# Design review: a nanobody against primosomal replication protein N

The nanobody covers a face made mostly of β-strands, along with the loops at its edges, on primosomal replication protein N from Betaproteobacteria. This surface mixes exposed methionine, leucine and proline with polar and basic side chains. All structures and effects on binding described here are computed, not measured.

Target sequence: MSSTTLEANQLVIAGEVVQIAELRYTPAGIPLLSFTLQHISEKTEAGMQRRVECAVPVMAMGSIAEQHKHLKEGTRARAAGFLAKRSMKSTQLVLHITTLEII

Starting nanobody: QVQLQESGGGLVQAGGSLRLSCAASRSIDNVYMENWYRQPPGMQRELVATILYFGITDYADSVKGRFTISRDRARNTVYLQMNSLKPEDTGVYYCNALVWSSSGVALRQYWGQGTQVTVSS

Folding the sequences together gives this model.
């Protein structure tokens, strides 16, 4: 019965909220909110300091989306969640968040 | 450029069934979800069924248990099976696809032209 499964799929990243899509709902009223989190940091890689910049697309669904339905561009936030494909055929990823902490 | 085209509407007696089809002119990359809306006479368009790209479906309370949304990816077609139809289900039915923009988080909408469903008592 037991099988070995790789279940690790967690990402925590902070950034500035840019480009918020219009809030949408499923027929039963489940809210969907998407936005881009613009990340900038300094990291040490192979003993060298480098700047890291990336734009992370984010999807919030359900209570987390309802909690943040008034989110504004320019907000600084820390998001945590899991990565999934943007669509069935896409090789691009989106962060499906389970928490969003305003910082 | 993608075009959506509905078919399968018509006149049906209460208690009957219809299957609506929504065919896309070509495969659509980056589809996040597909929807069926309806517009009853003299009323605003309302969302009745949704299917997300990972297969989860959701329905308005008024059609839950009677309507089923499904997808055939090989035919680029989404279906709405409508059973136990009531006069209140009369309206123009539209299919809709929400597609990620190529570079952002915006969901672009594609709409069909609509197909009439009339349920007589």
């Amino acid at each position: 019965m037991s099988s070995t499964t790789l279940e690790a799929n967690q990402l925590v990243i902070a950034g500035e909220v840019v480009q918020i899509a219009e809030l949408r709902y499923t027929p039963a009223g489940i809210p969907l909110l998407s936005f881009t989190l613009q990340h900038i940091s300094e990291k040490t890689e192979a003993g060298m300091q480098r700047r890291v910049e990336c734009a992370v697309p984010v999807m919030a669904m359900g209570s987390i989306a309802e909690q943040h339905k008034h989110l504004k561009e320019g907000t600084r936030a820390r998001a945590a969640g899991f990565l999934a494909k943007r669509s069935m055929k896409s090789t691009q990823l989106v962060l499906h968040i389970t928490t969003l902490e305003i910082i | 450029q993608v075009q959506l085209q509905e078919s399968g509407g018509g006149l049906v007696q209460a208690g009957g069934s219809l299957r609506l089809s929504c065919a896309a002119s070509r495969s659509i990359d980056n589809v996040y979800m597909e929807n069926w809306y309806r517009q009853p006479p003299g009323m605003q368009r309302e969302l009745v069924a949704t299917i997300l790209y990972f297969g989860i479906t959701d329905y308005a309370d008024s059609v839950k248990g009677r309507f089923t949304i499904s997808r055939d990816r090989a035919r680029n077609t989404v279906y709405l099976q409508m059973n136990s139809l009531k006069p209140e289900d009369t309206g123009v039915y539209y299919c809709n696809a929400l597609v990620w923009s190529s570079s952002g988080v915006a969901l672009r909408q594609y709409w069909g032209q609509g197909t009439q469903v009339t349920v007589s008592s």

Residues are numbered sequentially along each chain, not by an antibody scheme. At the start, the binder's CDR1 touches target L32, M59 and K89, its CDR2 reaches from target T26–A28 to K85–M88, and its CDR3 lies against target Q19, R24, S34, F35, P57 and R86. Each variant is built on and compared with the baseline, the best design up to that point.

Variant 1. If S27→R, L98→F and S102→R are made, the binder is predicted to bind far worse. No reliable complex emerges. Binder S27 hydrogen-bonds to target K89 in the baseline, so arginine there may bring like charges together. Phenylalanine could also crowd target R24, where binder L98 rests, but the three effects cannot be separated.

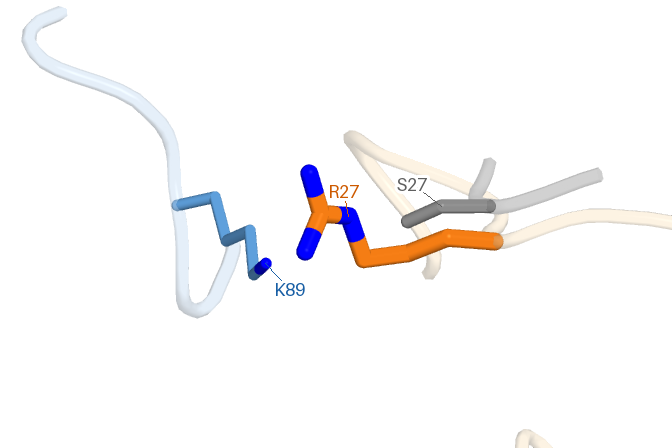
S27→R near target K89, with the old side chain in gray, the new one in orange and target residues in blue. These views use one predicted model apiece and draw its polar contacts as dashes; only those that persist from model to model count as bonds in the text.

Variant 2. With S102→G and A106→N in CDR3, the binder may well bind much more avidly, by prediction. Alanine has no lasting contact, whereas the amide of N106 hydrogen-bonds to target Q19. G102 only grazes the target, but its flexibility may help the loop settle: binder S103 gains a backbone hydrogen bond to target R86. Both substitutions enter the baseline.

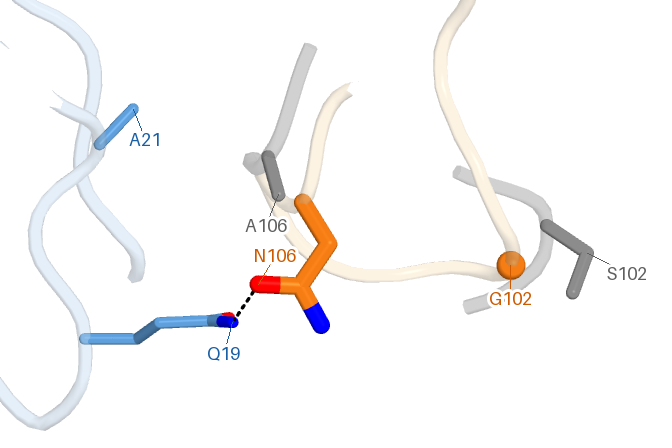
S102→G and A106→N, shown with target Q19 and A21.

Variant 3. N30→D, L98→I and Q109→D in the binder: likely a better binder than the baseline, as modelled. Two marginal amides become carboxylates that pair with arginines. Binder D30 forms a salt bridge with target R86 and a hydrogen bond with S87, while binder D109 forms a salt bridge with target R24. I98 rests on that arginine as leucine did. Charge complementarity is a plausible explanation, and all three are carried forward.

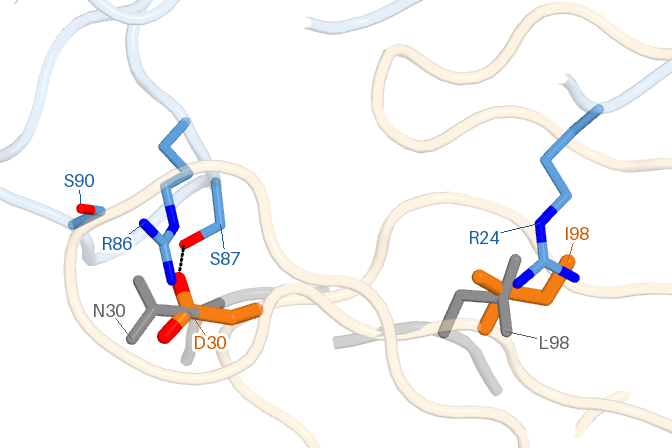
N30→D and L98→I, shown with target R24, R86, S87 and S90.

Variant 4. Introducing Y32→F, T50→Q and V105→D sharply decreases predicted affinity, leaving no dependable binding mode. In the baseline, binder V105 nestles against target F35 and P57, a nonpolar setting where a carboxylate would be costly to bury. The variant also removes the hydroxyl that links binder Y32 to target S34 and lengthens the side chain facing target P27. Any of these could contribute.

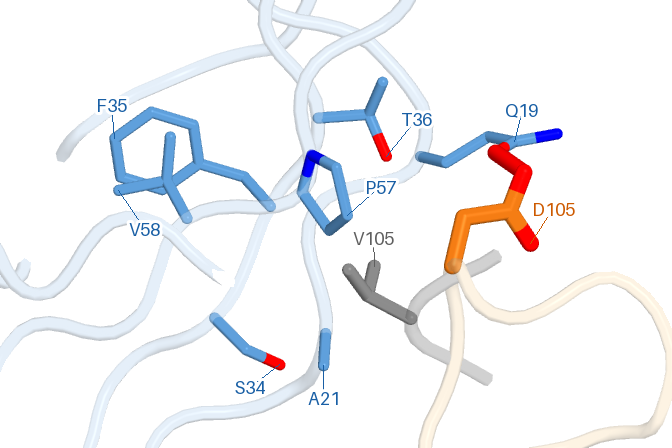
V105→D, shown with target Q19, S34, F35 and P57.

Variant 5. Given L52→K and G102→K, binding is expected to be greatly diminished. Binder L52 lies against target L32 and M61, but lysine only skims T26 and M61. K102 loses the backbone hydrogen bond that glycine makes to target R86. Trading hydrophobic contact for positive charge, on a face that already carries arginines, is probably unfavorable.

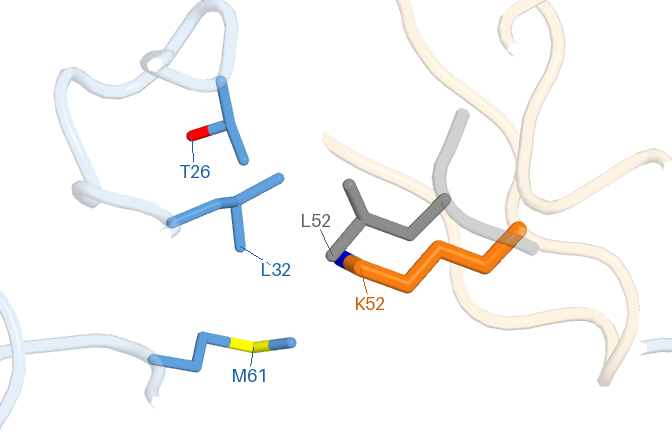
L52→K, shown with target T26, L32 and M61.

Variant 6. The variant with Y32→I, Y59→L and G104→L shows reduced predicted binding. Binder Y32 spans target R24, L32, S34 and M59 and hydrogen-bonds to S34, whereas the shorter isoleucine hardly reaches L32 and M59. Binder position 59 is peripheral either way, and L104 keeps the backbone bond to target R86, so losing the ring is the most visible cost.

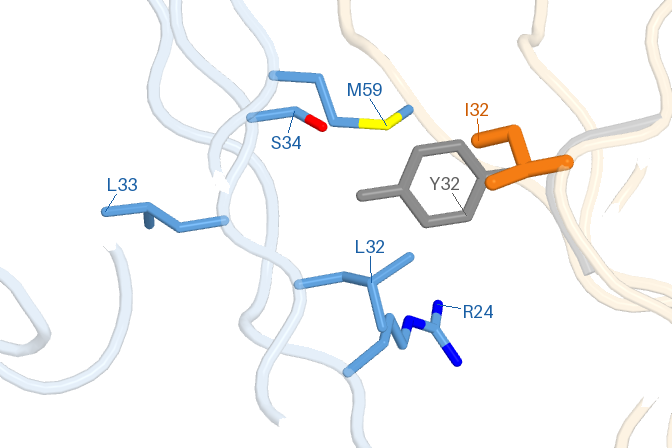
Y32→I, shown with target R24, L32, S34 and M59.

Variant 7. If Y32→I is paired with V105→M, the binder is predicted to bind worse. Isoleucine again gives up the tyrosine's broad contact. M105 still touches target F35 and P57 but loses valine's contact with S34 and its backbone bond to Q19, suggesting that a compact, branched residue seats this stretch of CDR3 better.

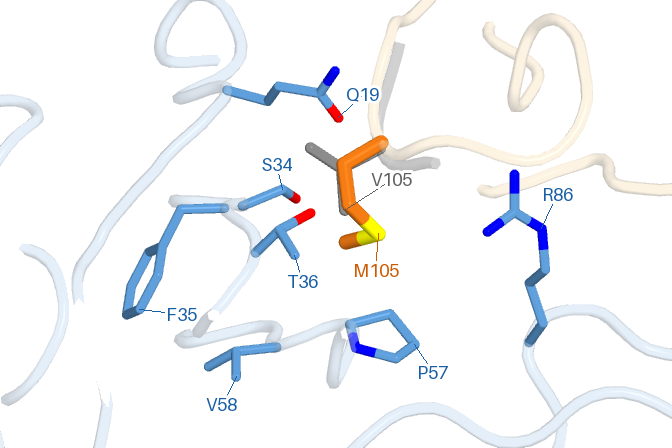
V105→M, shown with target Q19, S34, F35 and P57.

Variant 8. With I98→M and S103→D, the binder is expected to bind less avidly. Methionine lies on target R24 just as isoleucine does. D103 finds no salt bridge with target R86 and merely brushes Q19, while binder D30 loses its own pairing with R86. The local contacts do not clearly explain the decline.

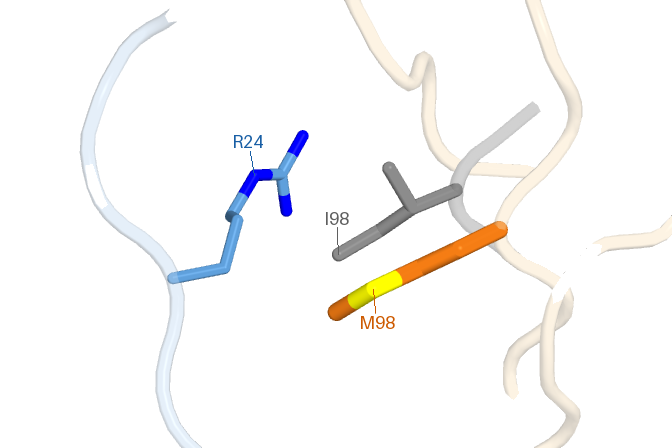
I98→M beside target R24.

Variant 9. Y32→F, I98→G and D109→Q in the binder: likely a poorer binder than the baseline, as modelled. All three withdraw from target R24. Glycine has no side chain to lay against it, glutamine loses the salt bridge, and F32 retains only target M59. This fits a role for R24 as an anchor, without showing which contact matters most.

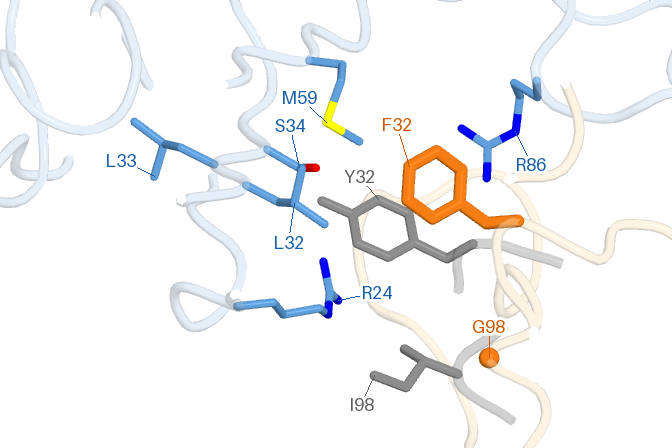
Y32→F and I98→G, shown with target R24, L32, S34 and M59.

Variant 10. Introducing Y32→T, L52→Q and D58→M causes a large drop in predicted affinity. Threonine loses the tyrosine's footprint, and glutamine scarcely meets target M61. M58 still covers target T26 and P27 but cannot reproduce the aspartate's hydrogen bonds to T26 and the A28 backbone. Nonpolar and polar complementarity appear to suffer together.

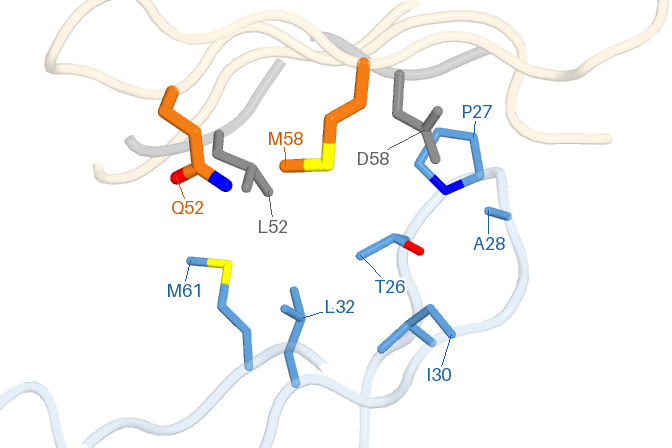
D58→M and L52→Q, shown with target T26, P27, A28, L32 and M61.

Variant 11. Given D30→N, I98→L and L107→A, binding is expected to be diminished. The first two restore starting residues: N30 keeps a backbone bond to target S87 but has no salt bridge to R86, and L98 still meets target R24. Alanine loses the contact of binder L107 with target A21. The result is consistent with a benefit from D30 but does not isolate it.

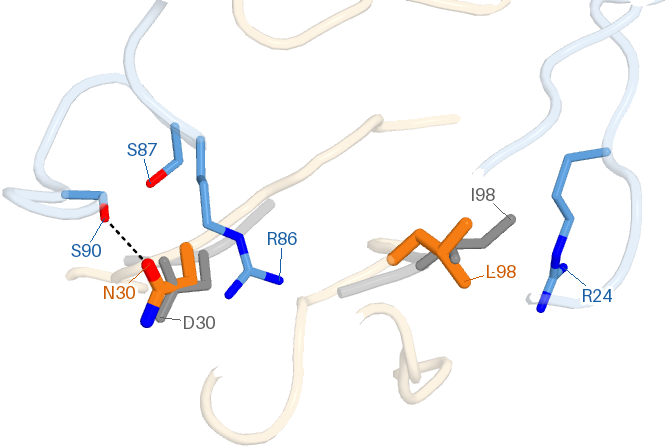
D30→N and I98→L, shown with target R24, R86, S87 and S90.

Variant 12. The variant with T50→R, Y53→N and F54→G shows severely reduced predicted binding, with no trustworthy placement on the target. It strips CDR2 of two rings, Y53 hydrogen-bonded to target H96 and F54 lying on target M61 and H96. It also puts a long cation where threonine meets target P27. Lost surface and crowding are both plausible causes.

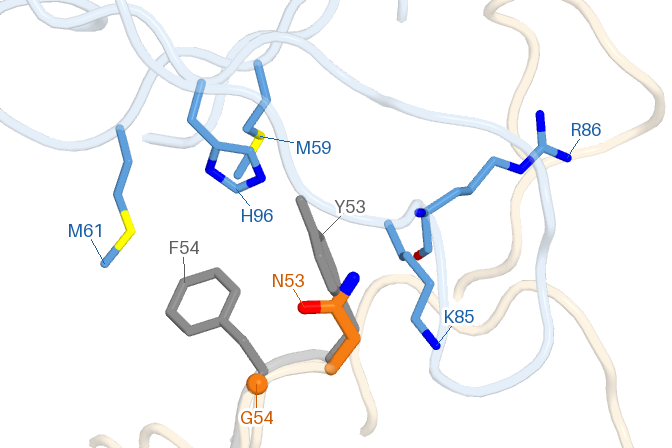
Y53→N and F54→G laid onto the earlier design's pose, with target M61, K85, R86 and H96.

Variant 13. If I56→F, V99→A and L107→S are made, the binder is predicted to bind better. F56 reaches target I30 and M61, hydrophobic surface that isoleucine leaves untouched. S107 exchanges contact with target A21 for a hydrogen bond to R24, and position 99 stays off the interface. The new contacts apparently outweigh the losses, which include the salt bridge from binder D30 to target R86. All three join the baseline.

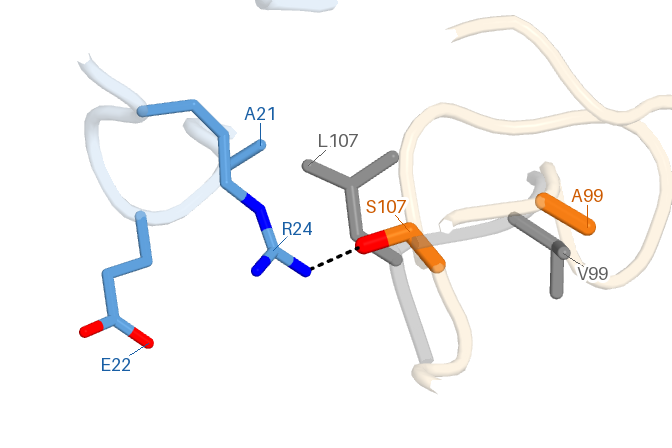
L107→S and V99→A, shown with target A21, E22 and R24.

Variant 14. With T50→R and N106→D, the binder is expected to bind far less avidly, and no convincing complex forms. Aspartate lacks the hydrogen-bond donor that binder N106 can offer target Q19. Here, as in variants 4 and 12, a longer residue at binder position 50 accompanies loss of the binding mode. That suggests little room beside target P27, although the position never changes alone.

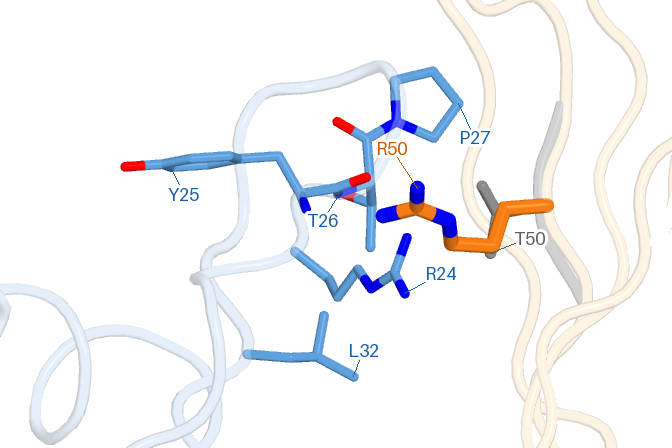
T50→R laid onto the earlier design's pose, with target R24, T26, P27 and L32.

Variant 15. Y53→F, F56→Y and I98→E in the binder: likely a much poorer binder than the baseline, as modelled. F53 still lies along target R86–M88 but loses the tyrosine's hydrogen bonds to the K85 backbone and H96. Y56 keeps target I30 and M61, and E98 gains a salt bridge with target R24. The missing hydroxyl is a reasonable suspect, though partly burying the new carboxylate could also be costly.

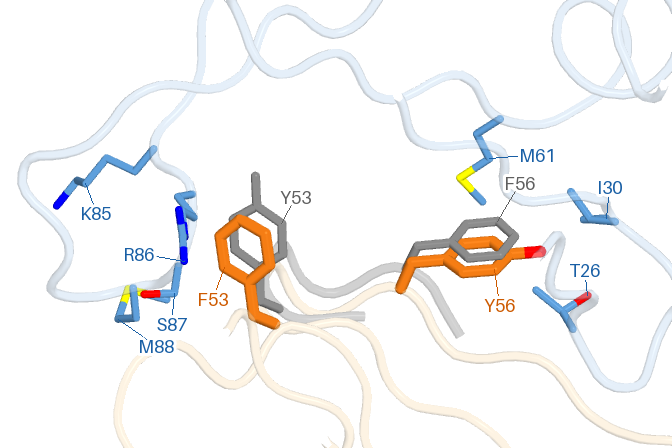
Y53→F and F56→Y, shown with target I30, M61 and K85–M88.

Variant 16. Introducing D30→R, Y53→W and D58→S decreases predicted affinity. R30 loses the hydrogen bond to target S87 and brings positive charge near R86. W53 keeps the bond to the target's K85 backbone, but leaves M88 and touches H96 without hydrogen-bonding to it. S58 preserves both of the aspartate's hydrogen bonds with less contact to target A28. Several modest losses may add up.

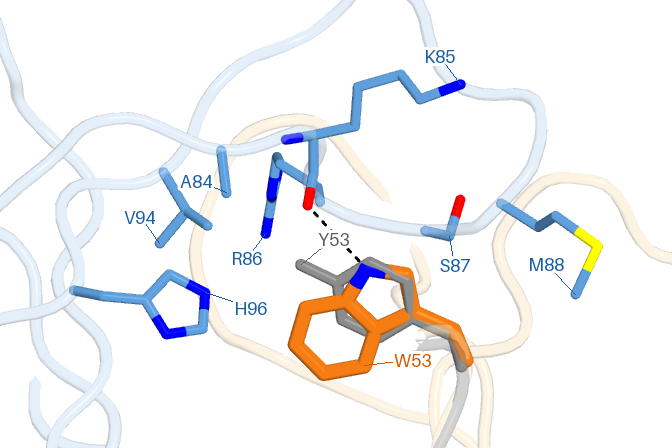
Y53→W, shown with target K85–M88 and H96.

Variant 17. Given D58→N, Y59→Q and G104→D, binding is expected to be greatly diminished. N58 reproduces the aspartate's contacts, and binder position 59 remains marginal. The visible damage is in CDR3, where D104 loses the backbone bond to target R86 and both V105 and N106 lose their bonds to target Q19. Leucine kept the R86 bond in variant 6, so aspartate may disturb the loop through its polarity rather than size alone.

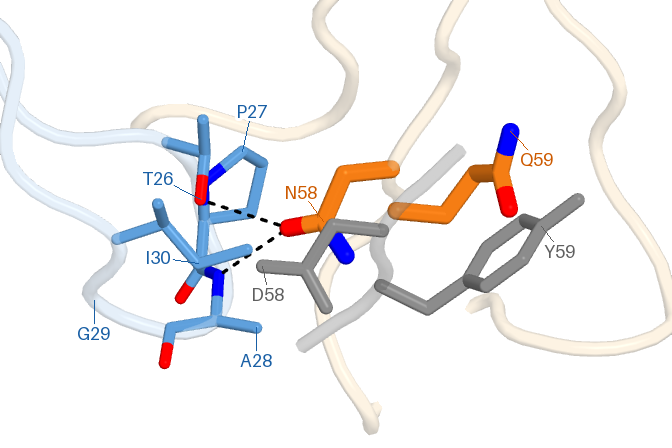
D58→N and Y59→Q, shown with target T26–I30.

Variant 18. The variant with D30→N and D58→W shows reduced predicted binding. N30 retains the hydrogen bond to target S87. W58 spreads across target T26–A28, I30 and M61, but loses both of the aspartate's hydrogen bonds, and binder F56 comes off I30 and M61. The tryptophan seems to compete for surface that is already covered.

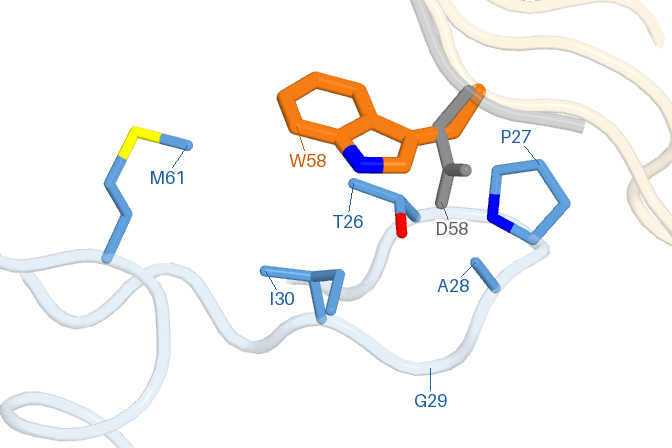
D58→W, shown with target T26–I30 and M61.

Variant 19. If D30→Y, L52→F and D58→Y are made, the binder is predicted to bind far worse. No credible complex is obtained, so the cause is uncertain. The rings at binder positions 52 and 58 may crowd the region around target T26, L32 and M61, and both aspartates' hydrogen bonds are put at risk.

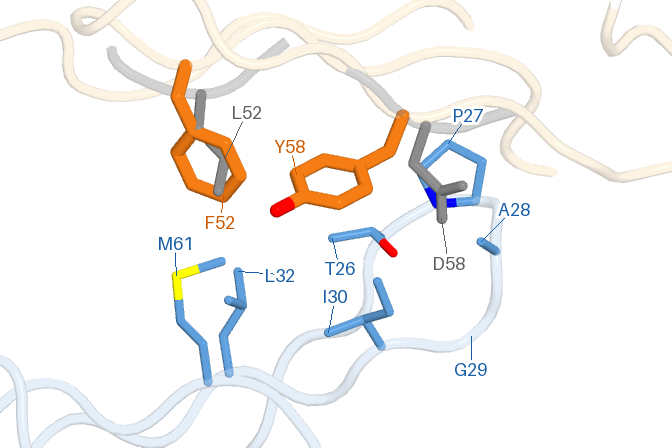
D58→Y and L52→F, shown with target T26–I30, L32 and M61.

The best design overall is variant 13, which has a confidently modelled interface and is predicted to bind far better than the start. It carries N30→D, I56→F, L98→I, V99→A, S102→G, A106→N, L107→S and Q109→D.

Final nanobody: QVQLQESGGGLVQAGGSLRLSCAASRSIDDVYMENWYRQPPGMQRELVATILYFGFTDYADSVKGRFTISRDRARNTVYLQMNSLKPEDTGVYYCNAIAWSGSGVNSRDYWGQGTQVTVSS

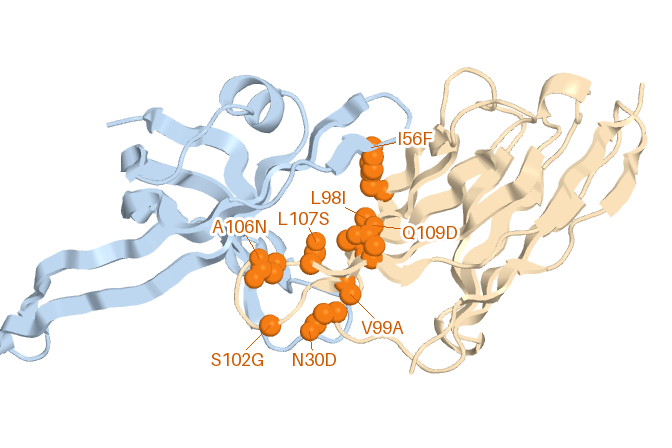
The final complex, with the target in pale blue, the binder in pale orange and side chains that differ from the start as orange spheres.

Every variant combines substitutions, so preferences at single positions are inferences. On the target's nonpolar patch of I30, L32, M59 and M61, the predictions favor hydrophobic cover from binder Y32, L52, F56 and W100. Against target F35 and P57 they favor a compact valine at binder position 105.

Around that core, they favor well-placed polar partners. Target R24 takes a carboxylate from binder D109, a hydroxyl from S107 and an aliphatic contact from I98. Target Q19 pairs with the amide of binder N106, and target R86 with the backbone of CDR3. Binder Y53, with F54 beside it, links the target's K85 backbone and H96, while binder D30 bonds to target S87. At target T26–A28, small polar residues such as binder T50 and D58 are preferred.

The predictions argue against added positive charge on this face, long side chains at binder position 50, polar replacements for L52, bulky rings at 58, loss of the tyrosine at 32 or 53, and aspartate at 103–106. A new salt bridge or a larger side chain tends not to pay off when existing hydrogen bonds are lost along the way.